The target is the YlzJ-like protein from Erysipelotrichales.

Target sequence: MRYKIVEILEPDFGCEGRPDGYVQVDDVVVEDPLGTRHILKMEDAKLYELELDVGSYLEIEKVDD

Starting minibinder sequence: SMYQEYKRAANALMRKMAKRVREENRDMPEVKSLMVRVRATNSDNEKERLLEELIRMLERVDSPDARIFVAMARAELAMLREKMRMMQ

Backbone model:
């Protein structure tokens, strides 16, 4: 299915920053062709590697929830 | 908080720059690589070096978006450096 990214929500690590060895994972809010929204967990650095932003489309298998 | 909103805007601009550099100028794959490493690193020293290099590369881009990104990256670099001094 083709999902549209409508929002990217990043965690807040506060003043101490991200712990050593921690991989930041973002909540990527997507919208399916029927207009239903889902939240996908994606590594933050992956978004840049795949050049994804709000408004990008993802072609993936159906997300159950 | 205003700090969180500033960070969200800077991160959104970083994603935009990664995409736009590929679309307009395919001869700077190192910019994308640097952005990915900045997002992935847990080392303040490495992040400082990567931000410095990213700024040097983007300062040569004659683009309003690149100028805005450089200004925001310089502010982030300054905050990082102050954090590093306070933790010595």
């Amino acid at each position: 299915m083709r999902y549209k990214i409508v929002e990217i929500l990043e965690p807040d690590f506060g003043c101490e920053g991200r712990p050593d060895g921690y991989v930041q994972v973002d909540d990527v809010v997507v919208e399916d062709p029927l207009g239903t929204r889902h939240i996908l967990k994606m590594e933050d650095a992956k978004l840049y590697e795949l050049e994804l932003d709000v408004g990008s489309y993802l072609e993936i298998e159906k997300v159950d929830d | 908080s205003m700090y969180q909103e500033y960070k969200r805007a800077a991160n959104a601009l970083m994603r935009k720059m990664a995409k736009r550099v590929r679309e307009e100028n395919r001869d700077m794959p190192e910019v994308k690589s640097l952005m990915v490493r900045v997002r992935a690193t847990n080392s303040d020293n490495e992040k400082e070096r990567l931000l410095e290099e990213l700024i040097r590369m983007l300062e040569r881009v004659d683009s309003p978006d690149a100028r805005i990104f450089v200004a925001m990256a310089r502010a982030e670099l300054a905050m990082l450096r102050e954090k590093m001094r306070m933790m010595q």

All structures and binding effects described here are computed predictions, not measurements.

Trial 1. Do A40V and N42Y make this binder stickier to the target?

Prediction: No, less sticky. The substitutions add hydrophobic bulk to helix 2 and the following loop. Neither design can be placed reliably on the target, so contacts cannot explain the difference. The starting design remains the reference, the best design so far and the basis of the next trial.

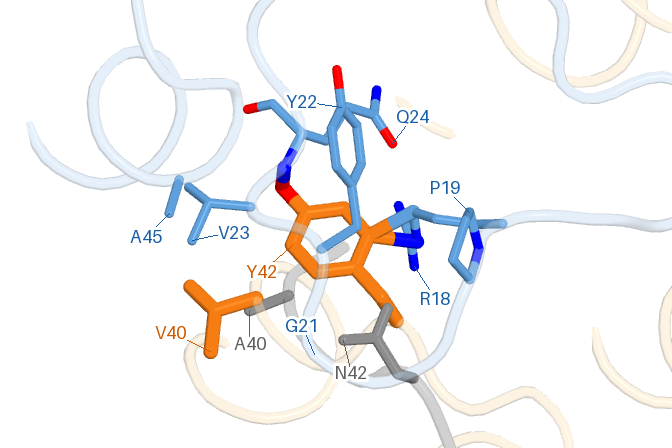
A40V and N42Y, with old side chains gray, new ones orange, and target residues including Arg18, Gly21 and Ala45 blue. Here and below, any dashes link polar atoms that lie close in one sampled model; the description keeps to bonds found in a majority of the models.

Trial 2. For binding to the target, is the K32R, V36N and A40E variant an upgrade or a downgrade?

Prediction: A downgrade. Helix 2 keeps a positive charge at position 32, while two nonpolar side chains become polar or acidic. The binding geometry is still uncertain, as is the cause. The reference stands.

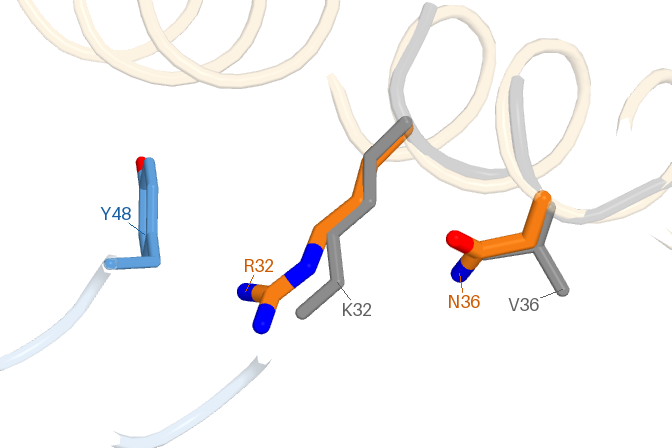
K32R and V36N near target Tyr48, with the old binder overlaid on the new pose.

Trial 3. What do M14W, R15L and N42W mean for target engagement?

Prediction: Probably weaker engagement. Helix 1 loses a positive charge, and both it and the loop after helix 2 gain a large aromatic ring. The added hydrophobic surface yields no dependable interface to interpret, and the substitutions are dropped.

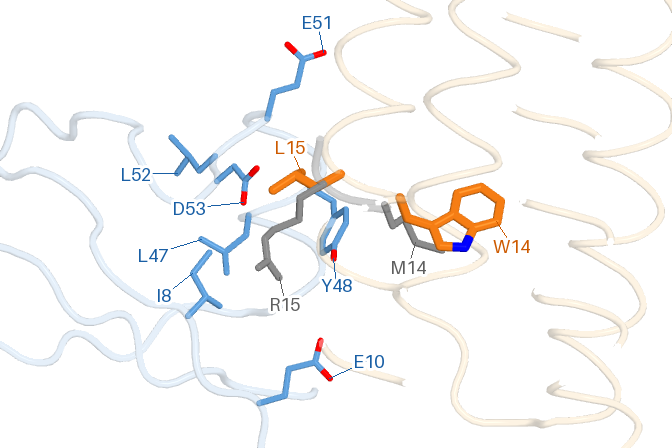
M14W and R15L, with target residues including Ile8, Glu10 and Tyr48.

Trial 4. Do K32I and K83L make the binder stickier?

Prediction: No, less sticky. Lysines in helices 2 and 4 become hydrophobic. Giving up positive charge may be unhelpful against such an acidic target, but there is no trustworthy model of the complex to support that inference. Both lysines stay.

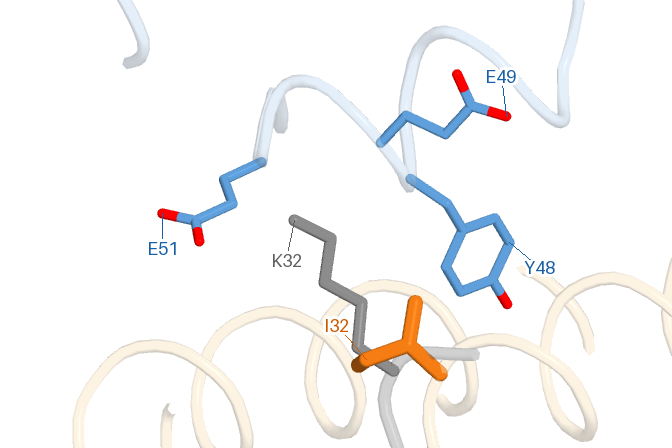
K32I beside target Tyr48, Glu49 and Glu51.

Trial 5. Is the R15V and A40Y variant an upgrade or a downgrade for binding?

Prediction: A downgrade. A short, branched side chain replaces an arginine in helix 1, and helix 2 gains an aromatic ring. Where the binder sits remains unresolved, so no particular contact can be blamed. The reference is unchanged.

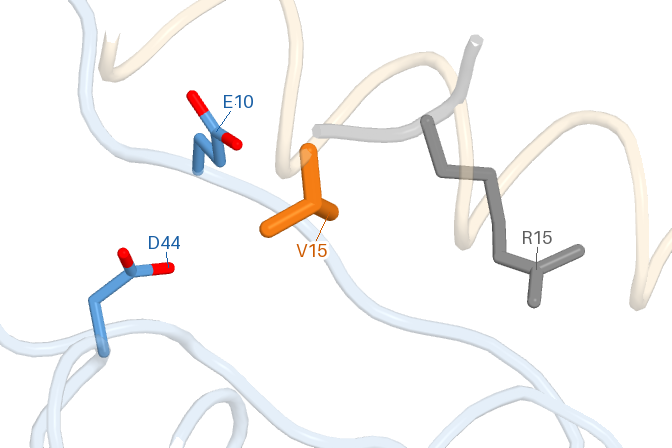
R15V near target Glu10 and Asp44, with the old binder overlaid on the new pose.

Trial 6. What is the consequence of K19M and P64V for target engagement?

Prediction: Probably much stronger engagement. The binder now takes up a well-defined position, with its Met19, in helix 1, lying against target Tyr48 and Glu51. Binder Val64 makes no lasting contact with the target, though replacing a proline may steady helix 4. Either substitution could contribute, and both enter the new reference.

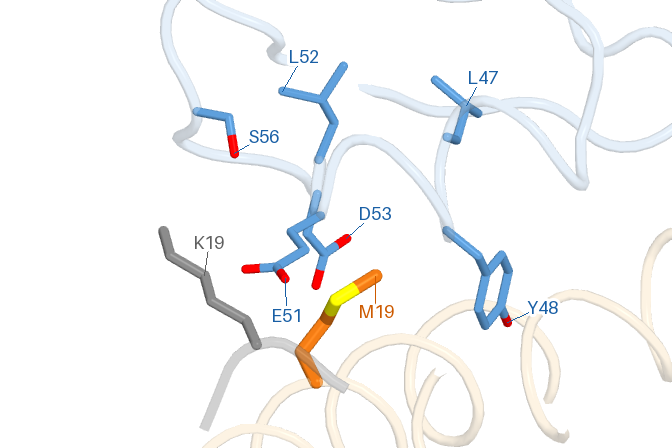
K19M among target residues including Tyr48, Glu51 and Asp53.

Trial 7. Do N11D, R15Q and R26K make the binder stickier?

Prediction: No, far less sticky. In the reference, binder Arg15 in helix 1 forms salt bridges with target Glu10, Asp26 and Asp44 and rests against Ile8, Tyr48 and Asp53. Binder Asn11 touches target Glu10, and the binder's loop residue Arg26 pairs with target Glu51. The variant has no reliable placement and is discarded. Removing a positive charge and adding a negative one beside an acidic cluster is a plausible cause.

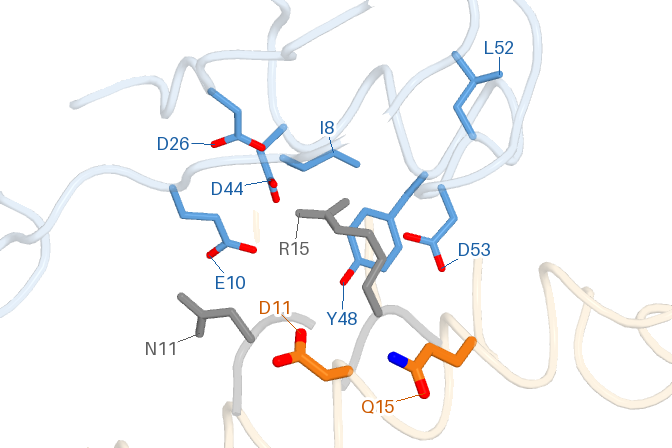
N11D and R15Q laid onto the earlier pose, near target Glu10, Asp26 and Asp44.

Trial 8. For binding, is the A18N and R39G variant an upgrade or a downgrade?

Prediction: A large downgrade. Binder Ala18 only grazes target Tyr48. Binder Arg39, in helix 2, does much more: it bridges to target Glu10 and Asp44, leans on Ala45 and Tyr48, and makes a backbone hydrogen bond to target Arg18. Glycine removes that side chain and may loosen the helix, which could explain why the variant no longer settles on the target. Neither substitution is kept.

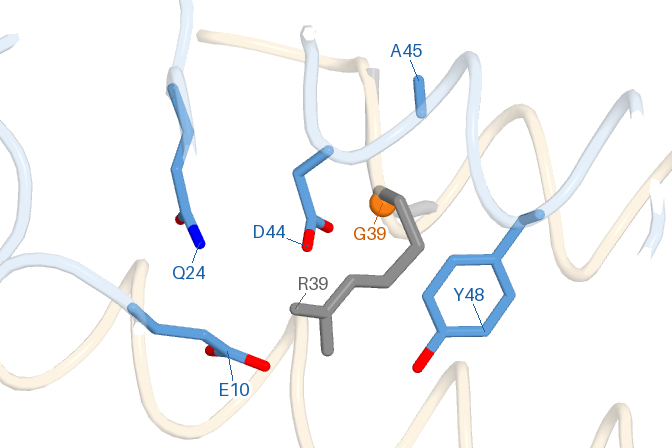
R39G laid onto the earlier pose, near target Glu10, Asp44, Ala45 and Tyr48.

Trial 9. How do Y3Q, N11Q and M19K affect target engagement?

Prediction: Probably stronger engagement. Along binder helix 1, position 3 gives up a faint contact with target Asp12, and Gln11 preserves the contact with target Glu10. Binder Lys19 lies against target Asp53, whereas methionine met Tyr48 and Glu51. Target Asp53 also gains a salt bridge from binder Arg22 and loses touch with binder Arg15. Better charge pairing may be responsible, and methionine at 19 is evidently dispensable here. All three substitutions join the reference.

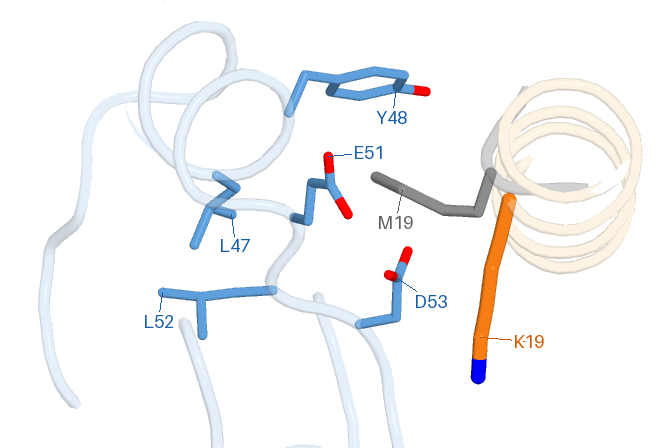
M19K with target residues including Tyr48, Glu51 and Asp53.

Trial 10. Do R8Y and V36I make the binder stickier?

Prediction: No, less sticky. Binder Tyr8, in helix 1, sits against target Leu9, which the arginine only brushes. Binder Ile36, in helix 2, meets target Tyr48 and Glu49 just as valine does. These contacts do not account for the decline, and the reference holds.

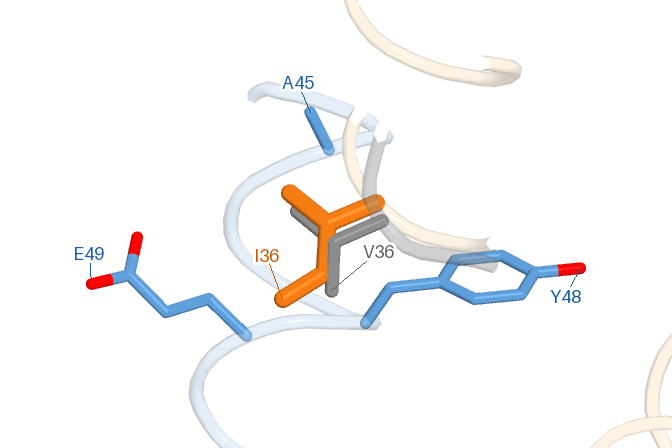
V36I beside target Ala45, Tyr48 and Glu49.

Trial 11. Is the Q4S and V36R variant a binding upgrade or downgrade?

Prediction: A large downgrade. Binder Gln4, in helix 1, has no persistent target partner, whereas binder Val36 nestles against target Tyr48 and Glu49. The variant cannot be positioned with confidence and is set aside. A long, charged arginine may fit poorly in this close-packed spot, even with an acid nearby.

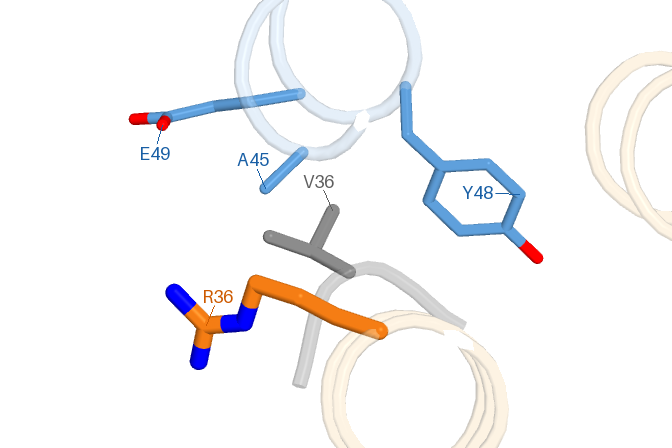
V36R beside target Ala45, Tyr48 and Glu49.

Trial 12. What do A18L and R26K do to target engagement?

Prediction: Probably much weaker engagement. In the reference, binder Ala18 skims target Tyr48 and binder Arg26 forms a salt bridge with target Glu51. The variant has no clear binding geometry. Lysine keeps the charge but lacks arginine's reach and broad hydrogen-bonding group, which may matter, although the leucine's effect cannot be separated out. The reference stays.

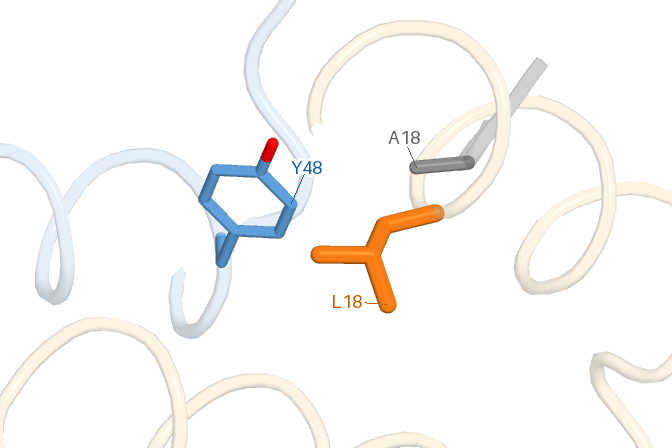
A18L next to target Tyr48.

Trial 13. Do A40D and T41Q make the binder stickier?

Prediction: No, far less sticky. Binder Ala40, at the end of helix 2, lightly touches target Arg18 and Ala45, and the adjoining loop's Thr41 makes a backbone hydrogen bond to that arginine. No dependable interface survives in the variant. Aspartate may be repelled by nearby target acids, or glutamine may reshape the loop. Both are dropped.

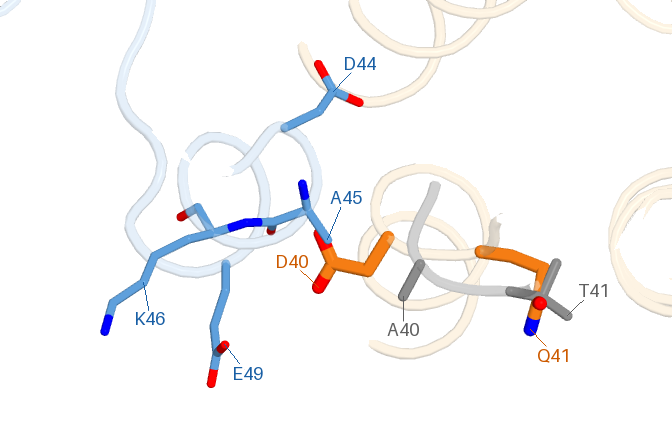
A40D and T41Q laid onto the earlier pose, near target Asp44, Ala45, Lys46 and Glu49.

Trial 14. For binding, is the Q3Y, Q11L and R22K variant an upgrade or a downgrade?

Prediction: A large downgrade. On the reference's helix 1, Gln3 has no regular partner, Gln11 touches target Glu10, and Arg22 bridges target Glu51 and Asp53. The variant's placement is uncertain. Leucine may be a poor neighbour for a carboxylate, and lysine may span those acids less well, but neither idea is tested alone. The reference is retained.

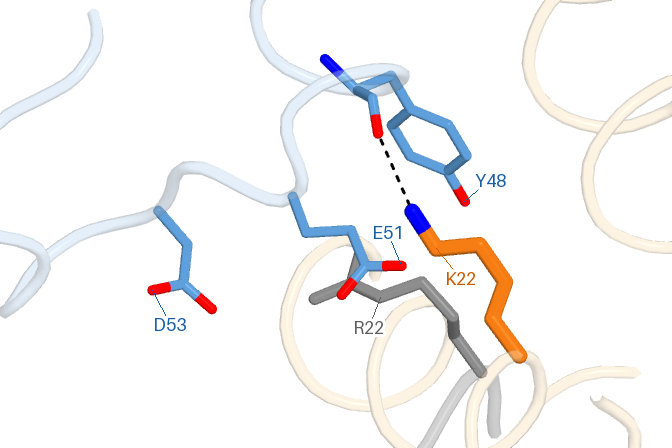
R22K near target Tyr48, Glu51 and Asp53.

Trial 15. What is the consequence of R8L, A18V and K32F for target engagement?

Prediction: Probably much weaker engagement. Binder Arg8 and Ala18 make only glancing contacts, with target Leu9 and Tyr48 respectively. Binder Lys32 lies along target Glu49 and Glu51, hydrogen bonding to the backbone of the first and forming a salt bridge with the second. Phenylalanine can make neither bond, which may be why the variant finds no convincing fit. It is not carried forward.

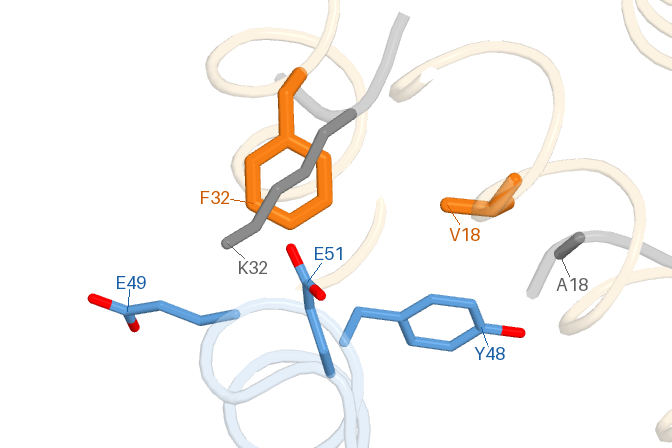
A18V and K32F with target Tyr48, Glu49 and Glu51.

Trial 16. Do Q11R and A18L make the binder stickier?

Prediction: No, far less sticky. Binder Arg11 turns a simple contact with target Glu10 into a salt bridge and reaches target Ile8 and Tyr48. Binder Leu18 meets target Glu51 instead of grazing Tyr48. However, the binder shifts: its Gln4 and Lys7 gain contacts around target Leu9 and Glu10, but Lys7 loses its bridge to target Asp12. Binder Arg15 loses target Ile8 and its bridge to Glu10, suggesting that the new arginine displaces it. The reference stands.

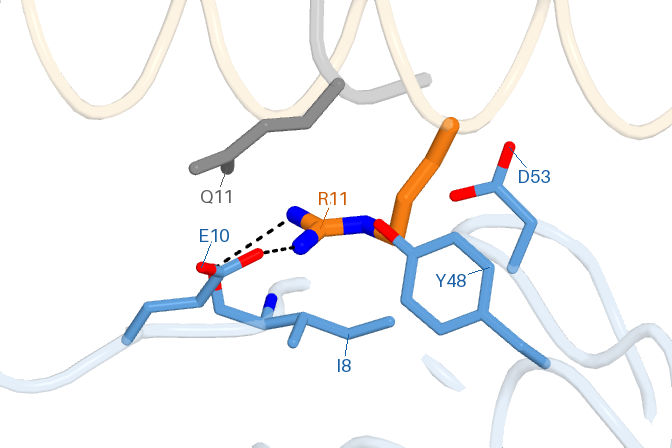
Q11R near target Ile8, Glu10 and Tyr48, with the old binder overlaid on the new pose.

Trial 17. Is the M14G, R22M and M35I variant an upgrade or a downgrade for binding?

Prediction: Neither; a sideways move. Binder position 14 has no stable target contact either way. Binder Met22 trades salt bridges with target Glu51 and Asp53 for packing against Tyr48 and Glu51, while binder Ile35 and Ala18 meet that tyrosine more fully. Binder Arg15 swaps bridges to target Asp26 and Asp44 for one to Asp53, and binder Lys19 moves from target Asp53 to Glu51. Added packing may offset the lost charge pairs. The reference is unchanged.

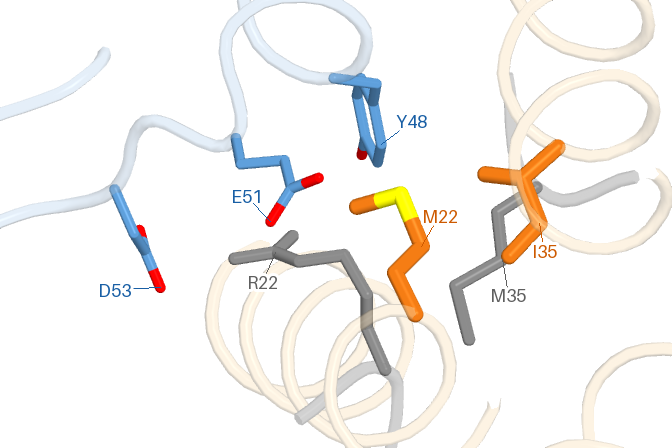
R22M and M35I around target Tyr48, Glu51 and Asp53.

Trial 18. How do R22K and R39K affect target engagement?

Prediction: Probably much weaker engagement. In the reference, binder Arg22 links target Glu51 and Asp53, and binder Arg39 links target Glu10 and Asp44. Lysines preserve the charge, yet the complex becomes poorly defined, so side-chain shape seems to matter. Since Arg22 was replaced without net cost in trial 17, suspicion leans toward position 39, without proof. Both arginines stay.

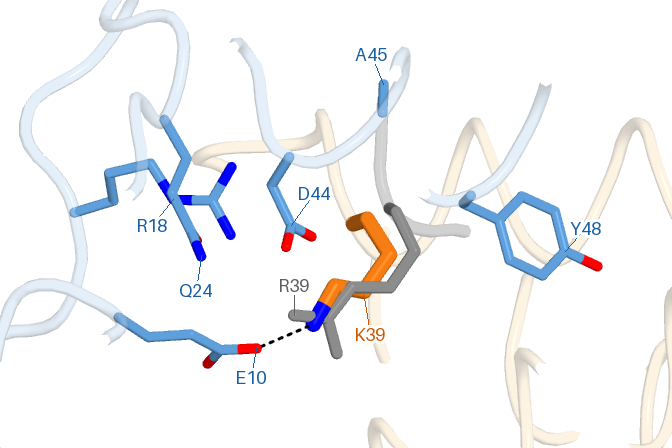
R39K among target residues including Glu10, Asp44 and Tyr48.

Trial 19. Do K16A, A18F and N42P make the binder stickier?

Prediction: Yes, stickier. Binder position 16 stays out of steady contact. Binder Phe18 rests against target Tyr48, which alanine hardly reached, and binder Met35 closes on the same ring. In the binder's loop, Pro42 gives up asparagine's hydrogen bond to target Arg18 but keeps touching target Gly21 and adds a hydrogen bond between their backbones. The binder's Asp44 gains a salt bridge with target Arg18 and a backbone hydrogen bond to target Asp20. Aromatic packing and a stiffer loop may both help. All three substitutions are kept.

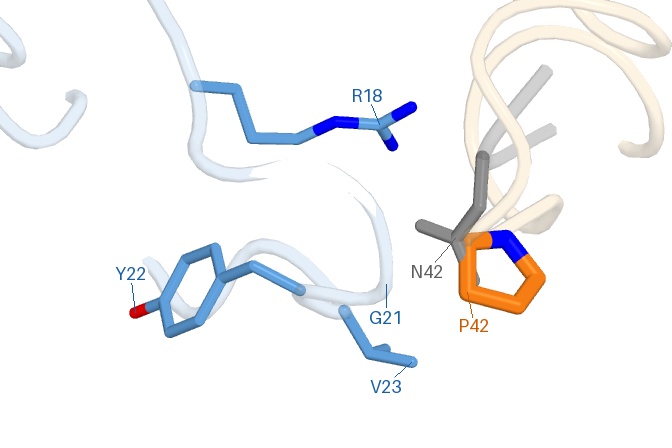
N42P beside target Arg18, Gly21, Tyr22 and Val23.

The trial 19 design is the best overall, with a confidently modelled interface and far better predicted binding than the start. It carries Y3Q, N11Q, K16A, A18F, N42P and P64V, with position 19 back to lysine.

Final sequence: SMQQEYKRAAQALMRAMFKRVREENRDMPEVKSLMVRVRATPSDNEKERLLEELIRMLERVDSVDARIFVAMARAELAMLREKMRMMQ

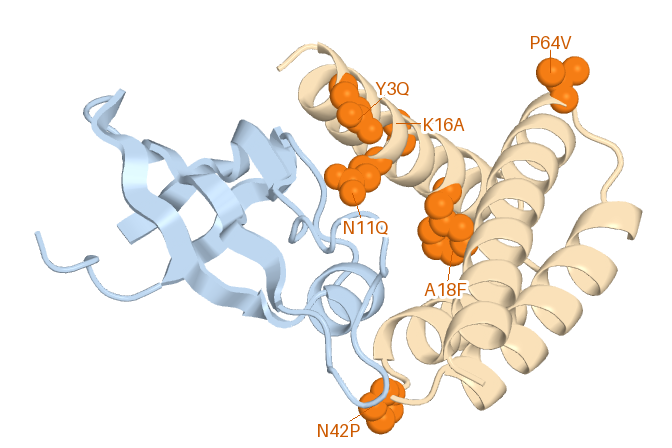
The whole final complex, with the target pale blue, the binder pale orange, and side chains that differ from the start as orange spheres.

Against this target, the predictions favor positive side chains arranged around a nonpolar patch. Because substitutions always came in groups, the preference at each position is an inference. Arginines at binder positions 15 and 39 serve the target's acidic cluster around Glu10 and Asp44. Binder Lys19, Arg22, Arg26 and Lys32 serve target Glu49, Glu51 and Asp53, although methionine at 22 is tolerated alongside other changes. Target Tyr48 is best covered by hydrophobic binder residues: Phe18, Met35 and a compact Val36. The predictions also favor a neutral, polar Gln11 on the binder, and its Thr41, Pro42 and Asp44 against the target loop from Arg18 to Gly21.

They disfavor variants that strip the charge from binder positions 15, 32 or 39, exchange arginine for lysine at 22, 26 or 39, enlarge Val36 or Ala40, or put a charge or leucine at 11. Position 18 follows no simple size rule, since phenylalanine appears in the best design while asparagine, valine and leucine appear only in poorer ones. Extra contacts are not expected to help when they displace established ones.